Student: Which surface of the target does this binder cover? The target is a phage head-tail adaptor from Nitrobacteraceae, and the design is a 92-residue minibinder.

Target sequence: MTTAGDLRENVELLKQVSVSDGAGGSTTEWVAQFQARAAIKVLKAGETVLAGRLQGTQTLVITVRWQSALAEVEGTWRLRNVRTDSEYNIRAVTPDTRKAFADILCETDEL

Starting binder: SRELRILWERTRAAYRAGAPARTLHNAGMALLIRFIRETADEEPSPRVPRLIEGMMRVVRAFKKGEVTGAVIAELRYQVRELIEIAEAELNQ

Predicted complex (target, then binder):
Amino acid sequence: MTTAGDLRENVELLKQVSVSDGAGGSTTEWVAQFQARAAIKVLKAGETVLAGRLQGTQTLVITVRWQSALAEVEGTWRLRNVRTDSEYNIRAVTPDTRKAFADILCETDEL
Amino acid sequence: SRELRILWERTRAAYRAGAPARTLHNAGMALLIRFIRETADEEPSPRVPRLIEGMMRVVRAFKKGEVTGAVIAELRYQVRELIEIAEAELNQ
Repeated sequence: MTTAGDLRENVELLKQVSVSDGAGGSTTEWVAQFQARAAIKVLKAGETVLAGRLQGTQTLVITVRWQSALAEVEGTWRLRNVRTDSEYNIRAVTPDTRKAFADILCETDEL
Repeated sequence: SRELRILWERTRAAYRAGAPARTLHNAGMALLIRFIRETADEEPSPRVPRLIEGMMRVVRAFKKGEVTGAVIAELRYQVRELIEIAEAELNQ
């Protein structure tokens, strides 16, 4: 069972946005939309991943307390661990059955 | 865990009832993510990476609004796999 005391990391949820360059053009930037306290669990690599080089990514589940800002998070967003500066691709956000917490499915970048 | 069993029961019921695709997708994703969270410290079955890949294909199709018969069939196949894998975990 997850409790608030298990949420020991800080994460930022990042959205890619277009910002004006002041000259009639635009650039894209990753901009933090909000922070959350989080527990981070990394799926242990299995023999299939190691033996076959089938996936160059790690899968993580990031657990946070539910907040309304999570309703706007999409599978194109990224998540940053503030302490380690690691970034992950967000794939899904799922509230638990009581909407006290939510799980965020993440993957590392392929390389 | 109690949450994993709750989600497993809901997903299995939706699957067996032939629930609408969005309902089955939502239940399946909740079960998948909880399963990953609860088994993260264990060496995964080789079936788990394939399940994750398959469910990600379904997620992308739903986001594009391209929920075809092929996507629904993929969803049902992956949810059936998930139900079986999660059942094995619950019986430990």

Tutor: Its helices lie across several strands and their neighboring loops, where the target's nonpolar L43, V61 and L105 sit among the charged K41, R91 and D103. Every effect we discuss rests on how a model scores a predicted interface, so both structures and outcomes are computed, not measured. Each variant is made from and compared with the best design so far, which we call the template.

Student: What does R37H do in the binder's second helix?

Tutor: R37 forms a salt bridge with the target's D103, hydrogen bonds to its T2 and lies against its K41 and V61. Histidine here is predicted to be damaging. The model cannot place this variant reliably, but a shorter, mostly neutral side chain probably cannot replace the charge pair.

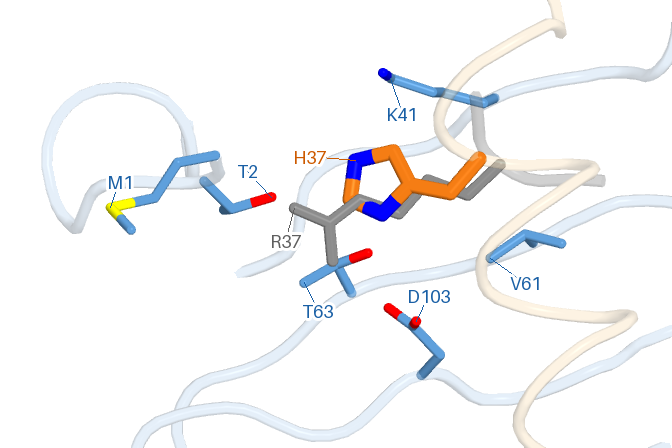
R37H near target M1, T2, K41, V61, T63 and D103, with the old side chain gray, the new one orange and target residues blue. Here and below, any dashes link polar atoms that lie close in one sampled model; the description keeps to bonds found in a majority of the models.

Student: What about R37F together with D41Y?

Tutor: Besides that same arginine, this replaces binder D41, a loop residue that grazes target K44. The result is a large predicted loss, with no dependable binding arrangement. Phenylalanine can form neither the salt bridge nor the hydrogen bond, though the tyrosine may share the blame.

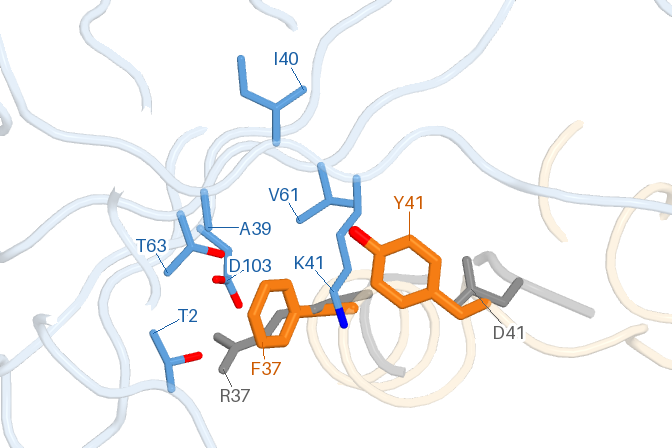
R37F and D41Y, with target residues including T2, K41, V61 and D103.

Student: And L7S, in the first helix?

Tutor: Binder L7 only brushes target T97. Serine is expected to reduce affinity, and the binder's placement becomes uncertain. So faint a contact hardly explains that; perhaps leucine, a better helix former, supports the binder's own structure.

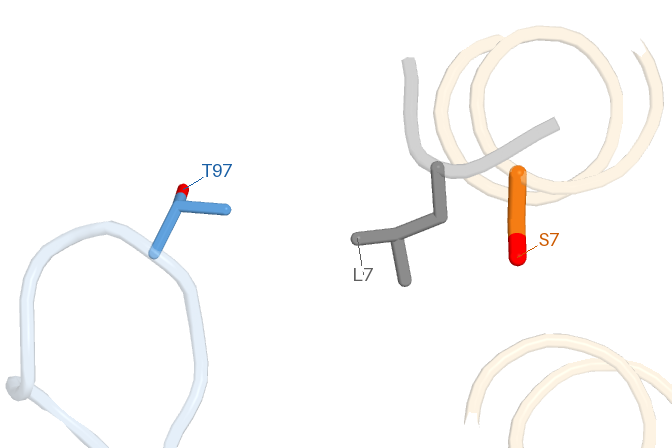
L7S beside target T97.

Student: How does E42L fare?

Tutor: E42, in a binder loop, makes glancing contact with target K44. The mutation is predicted to be tolerated, with no advantage, so the template stays. Leucine touches K44 just as lightly. Elsewhere, binder P49 meets target V49 while binder I36 leaves target L43, shifts that may offset each other.

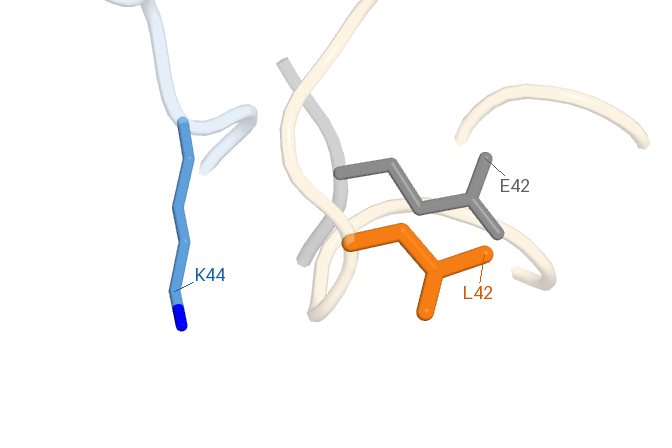
E42L beside target K44.

Student: What happens with P46Q, in the third helix?

Tutor: Binder P46 has no consistent partner on the target, and the variant is about level by the score. Glutamine skims target V49, and binder K63 settles against target G75, but these contacts appear to add little.

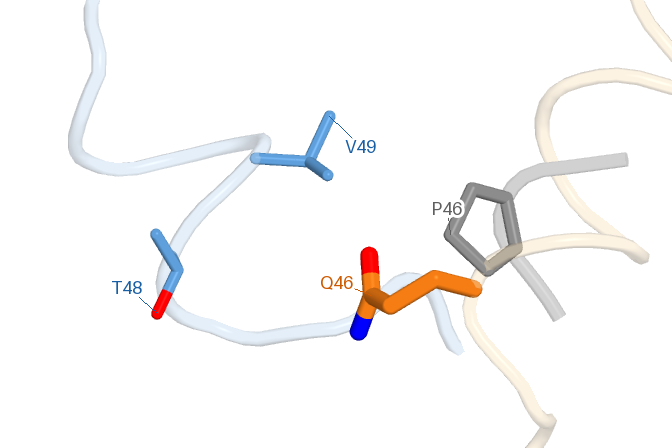
P46Q near target T48 and V49.

Student: Suppose A40Q and E43D come together?

Tutor: Both lie in the binder loop, where A40 rests on target K41 and E43 just reaches target G46. The pair is predicted to diminish binding. There is no trustworthy pose to inspect. Glutamine might crowd a space suited to alanine, but its effect cannot be separated from that of the shorter acid.

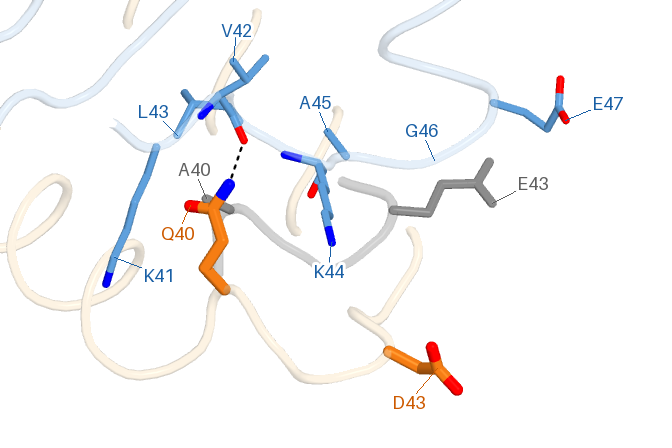
A40Q and E43D along the target segment from K41 to E47.

Student: What does P46E do?

Tutor: This again replaces the binder proline that lacks a steady contact, and predicted binding is essentially unchanged. Glutamate lies against target V49. Since glutamine behaves similarly, this position seems to contribute little, and the template keeps its proline.

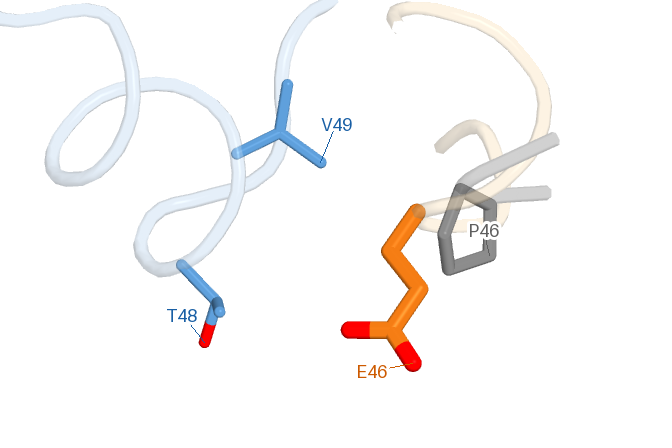
P46E near target T48 and V49.

Student: And R37Q with P44L?

Tutor: Binder R37 pairs with target D103, while P44, in the binder loop, lightly touches target K44 and G46. This variant is inferior by the score and has no reliable placement. Glutamine can hydrogen bond but lacks arginine's charge and reach, a plausible cause, although losing the proline could also loosen the loop.

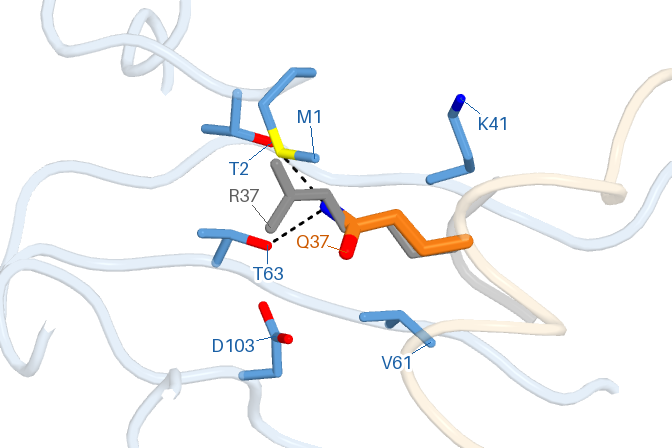
R37Q among target M1, T2, K41, V61, T63 and D103.

Student: What comes of A30L plus D41L?

Tutor: A30, in the binder's second helix, is in marginal contact with target T94, as binder D41 is with target K44. Together the leucines are expected to reduce affinity. The model settles on no clear pose, so the contacts offer no explanation, and either mutation could be responsible.

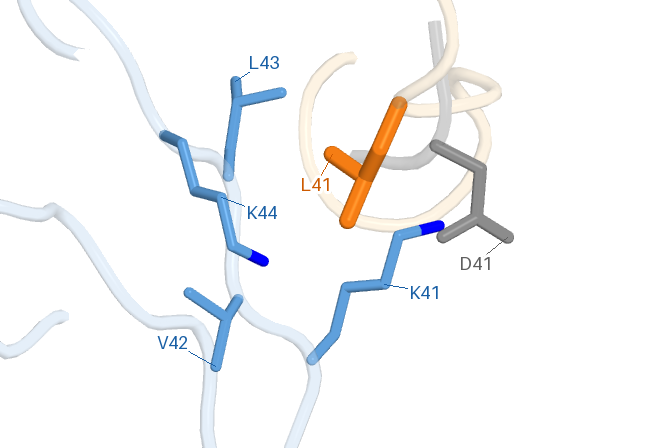
D41L near target K41, V42, L43 and K44.

Student: How about K63N?

Tutor: K63, in the binder's third helix, only grazes target G75. Asparagine brings a large predicted gain, and this variant becomes the template. N63 sits against G75 and hydrogen bonds to the backbone of target G75 and R91. Binder V59 now also rests on R91, while binder R60 comes close to that like charge. The likely reason is that a short amide fits these backbone groups better than a long, flexible lysine does, securing the helix despite any repulsion.

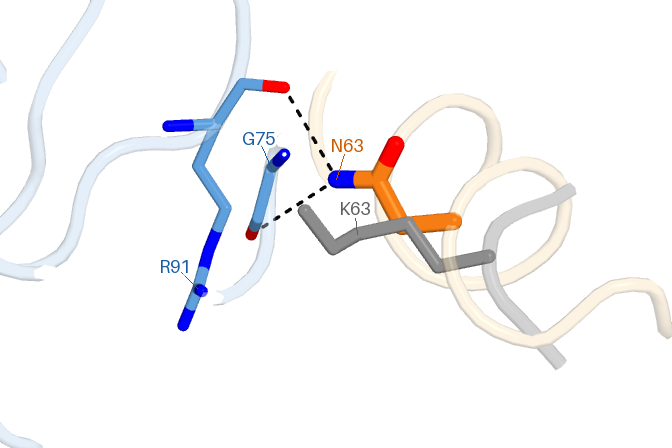
K63N with target G75 and R91, the old binder superimposed on the new pose.

Student: What does R37Y do in this template?

Tutor: Here binder R37 still has its salt bridge to target D103. Tyrosine is predicted to be damaging. It hydrogen bonds to target T2 and leans on target K41, but it cannot supply a positive charge. Every variant lacking this arginine falls behind its template, which suggests that the charge pair matters.

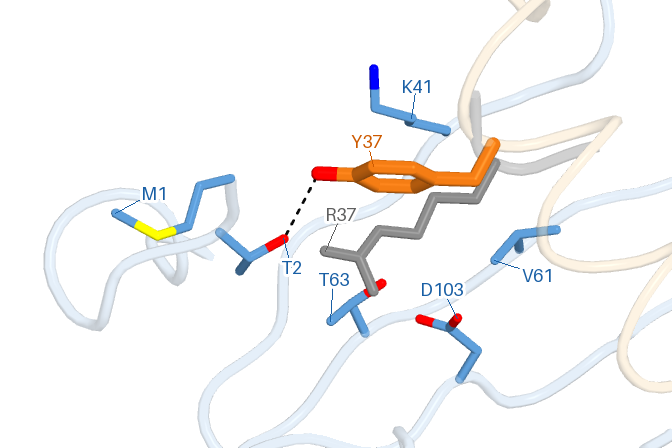
R37Y among target M1, T2, K41, V61, T63 and D103.

Student: And I52V with E53R?

Tutor: In the binder's third helix, I52 contacts target L43 and E53 contacts target Q55. The pair is predicted to be tolerated, without a gain, and is not carried forward. Valine keeps L43 and adds target T59, while arginine only skims Q55. The smaller nonpolar side chain apparently does much the same job.

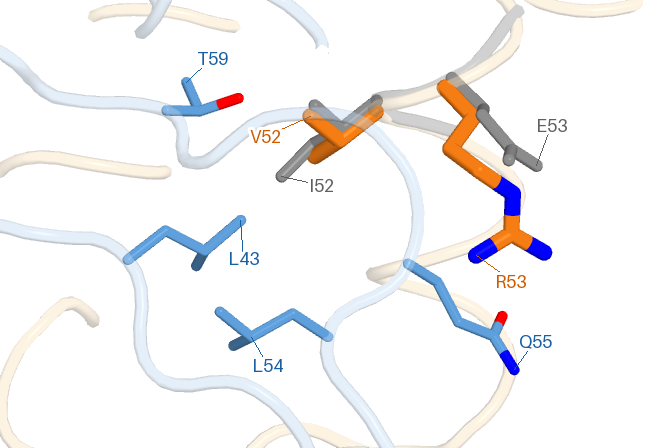
I52V and E53R near target L43, L54, Q55 and T59.

Student: What about A30Q and R34Y?

Tutor: These second-helix residues have only faint contacts, A30 with target T94 and R34 with target D103. The outcome is a predicted loss. Glutamine sits more closely on T94, but tyrosine finds no steady partner. Removing a positive charge near D103 may cost something, or binder position 30 may prefer a small residue; this variant cannot distinguish the two.

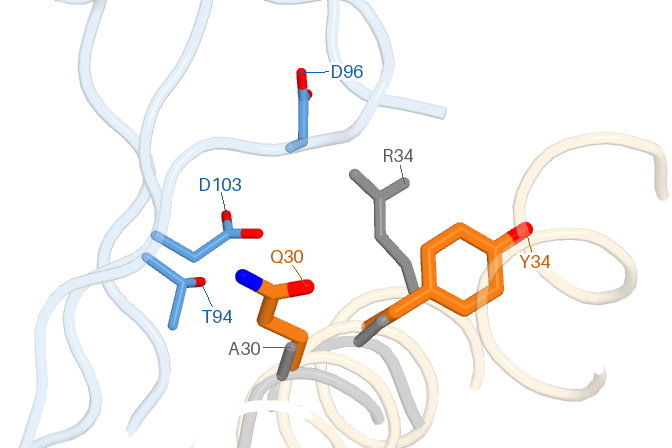
A30Q and R34Y near target T94, D96 and D103.

Student: How do I33V and I36L fare together?

Tutor: Both are in the binder's second helix. I33 lies against target V61, D103 and L105, and I36 against V61. The combination is predicted to be advantageous, so both join N63 in the template. V33 retains those partners and adds target T94, while L36 shifts to target L43. Binder E3, A30 and I52 also gain contacts with target D96, T94 and A45, respectively. Reshaping these side chains while keeping them nonpolar may seat the helix better, though neither mutation can take the credit alone.

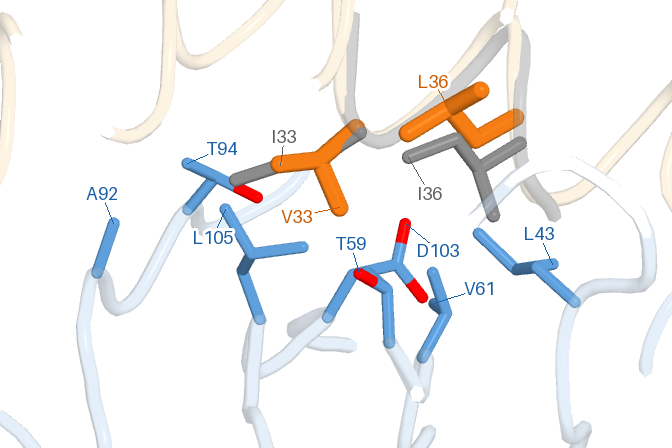
I33V and I36L, with target residues including L43, V61, T94, D103 and L105.

Student: What happens with I6E and N63F?

Tutor: I6, in the binder's first helix, brushes target T97, and binder N63 hydrogen bonds to the target backbone at G75 and R91. This variant is far inferior by the score. E6 still brushes T97, and F63 touches G75 without the hydrogen bonds. Binder V59 also loses R91. New contacts, binder A40 on target K41 and a salt bridge from binder E43 to target K44, do not compensate. Losing the amide is the likeliest cause, though I6E may contribute.

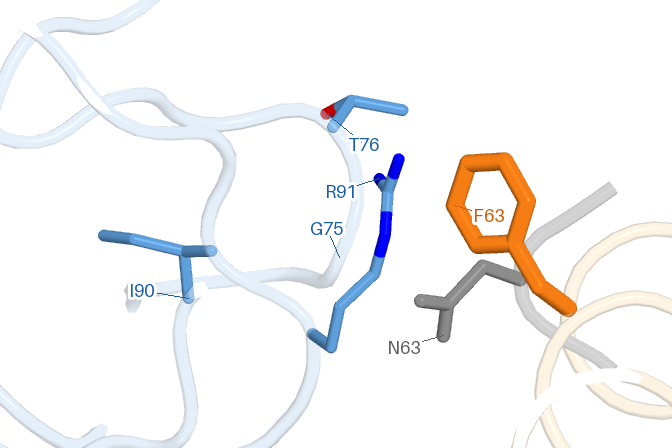
N63F near target G75, T76, I90 and R91.

Student: And E3I combined with R60I?

Tutor: E3, in the binder's first helix, lies against target D96 and T97, hydrogen bonding to the threonine's side chain and backbone. R60, in its third helix, rests by target R91 and forms a salt bridge with target E107. The two mutations are predicted to diminish binding. I3 has no stable contact, and I60 keeps only the packing against R91. The lost polar interactions probably outweigh any relief from removing a like charge, but each site's share is unknown.

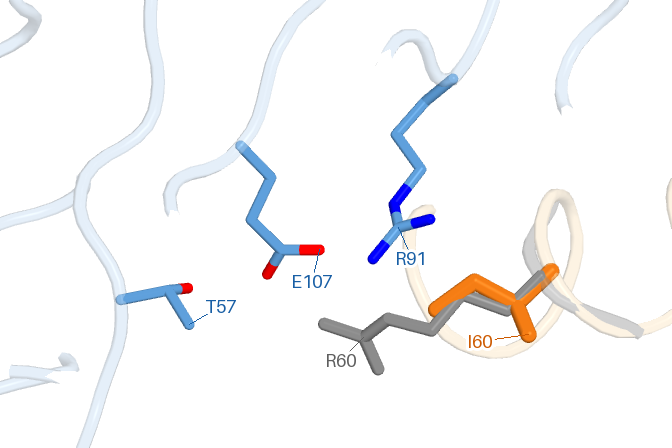
R60I near target T57, R91 and E107.

Student: What does I52E do?

Tutor: In this template, binder I52 rests against target A45. Expected affinity stays about the same, so isoleucine remains. Glutamate contacts target T59 and hydrogen bonds to it, while binder P44 loses its contact with A45. A polar interaction may be making up for lost packing.

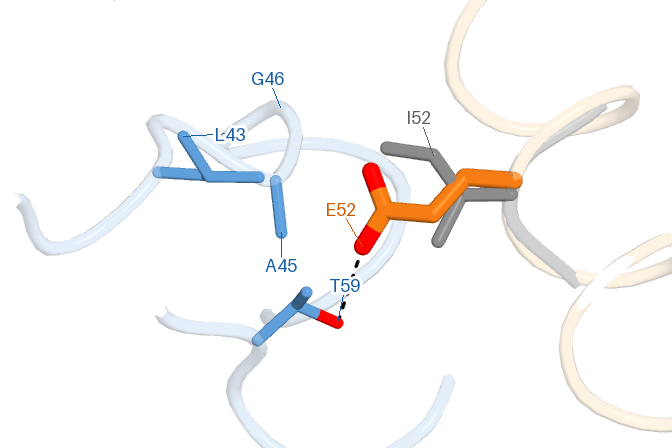
I52E near target L43, A45, G46 and T59.

Student: And E53R by itself?

Tutor: Binder E53 has no persistent target contact in this template. Reversing its charge is predicted to be tolerated, and the template is unchanged. Arginine scarcely reaches target T48, consistent with a peripheral position where charge matters little.

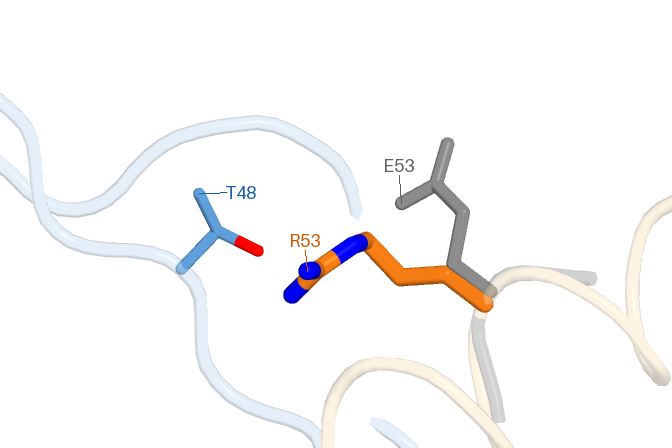
E53R beside target T48.

Student: What about V33D with E53F?

Tutor: Binder V33 nestles among target V61, T94, D103 and L105, whereas binder E53 has no regular partner. The pair is expected to reduce affinity sharply, and no convincing pose emerges. Aspartate would put a negative charge against nonpolar side chains and beside the acidic D103. That makes it the main suspect, although the phenylalanine is not examined alone.

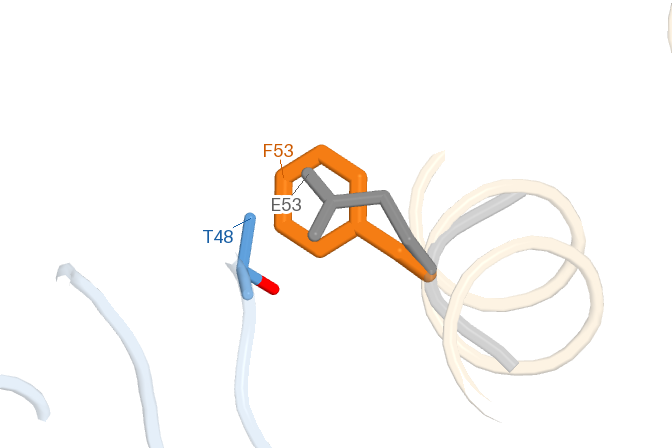
E53F near target T48, with the variant superimposed on the earlier design's pose.

Student: Which design is best overall?

Tutor: The template carrying I33V, I36L and K63N. It is far superior to the start by the score, and its interface is predicted with confidence.

Its sequence is: SRELRILWERTRAAYRAGAPARTLHNAGMALLVRFLRETADEEPSPRVPRLIEGMMRVVRAFNKGEVTGAVIAELRYQVRELIEIAEAELNQ

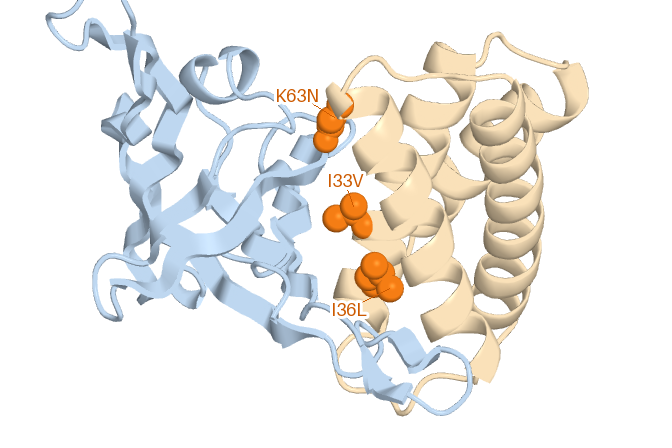
The whole final complex, with the target pale blue, the binder pale orange and side chains that differ from the start shown as orange spheres.

Student: So what does this target want from a binder?

Tutor: The predictions favor a nonpolar center flanked by well-matched polar groups. On the binder's second helix, that means valine at 33 against target V61 and L105, together with leucine at 36 against target L43. Position 37 is best served by arginine, paired with target D103.

On the third helix, the clearest single preference is asparagine at 63, whose short amide bonds to the target backbone at G75 and R91. Binder M56 lies across target T59, R91, L105 and E107, and binder V59 also meets R91, though no variant probes either position. The predictions also favor keeping binder E3 for hydrogen bonds to target T97 and binder R60 for a salt bridge to target E107, on evidence from changing both at once.

Binder positions 42, 46, 52 and 53 accept some variety with little predicted effect. The changes to avoid are replacing binder R37 or putting serine at 7 and, judging from paired mutations, probably an acid at 33, an aromatic ring at 63, or extra bulk at 30 and 40.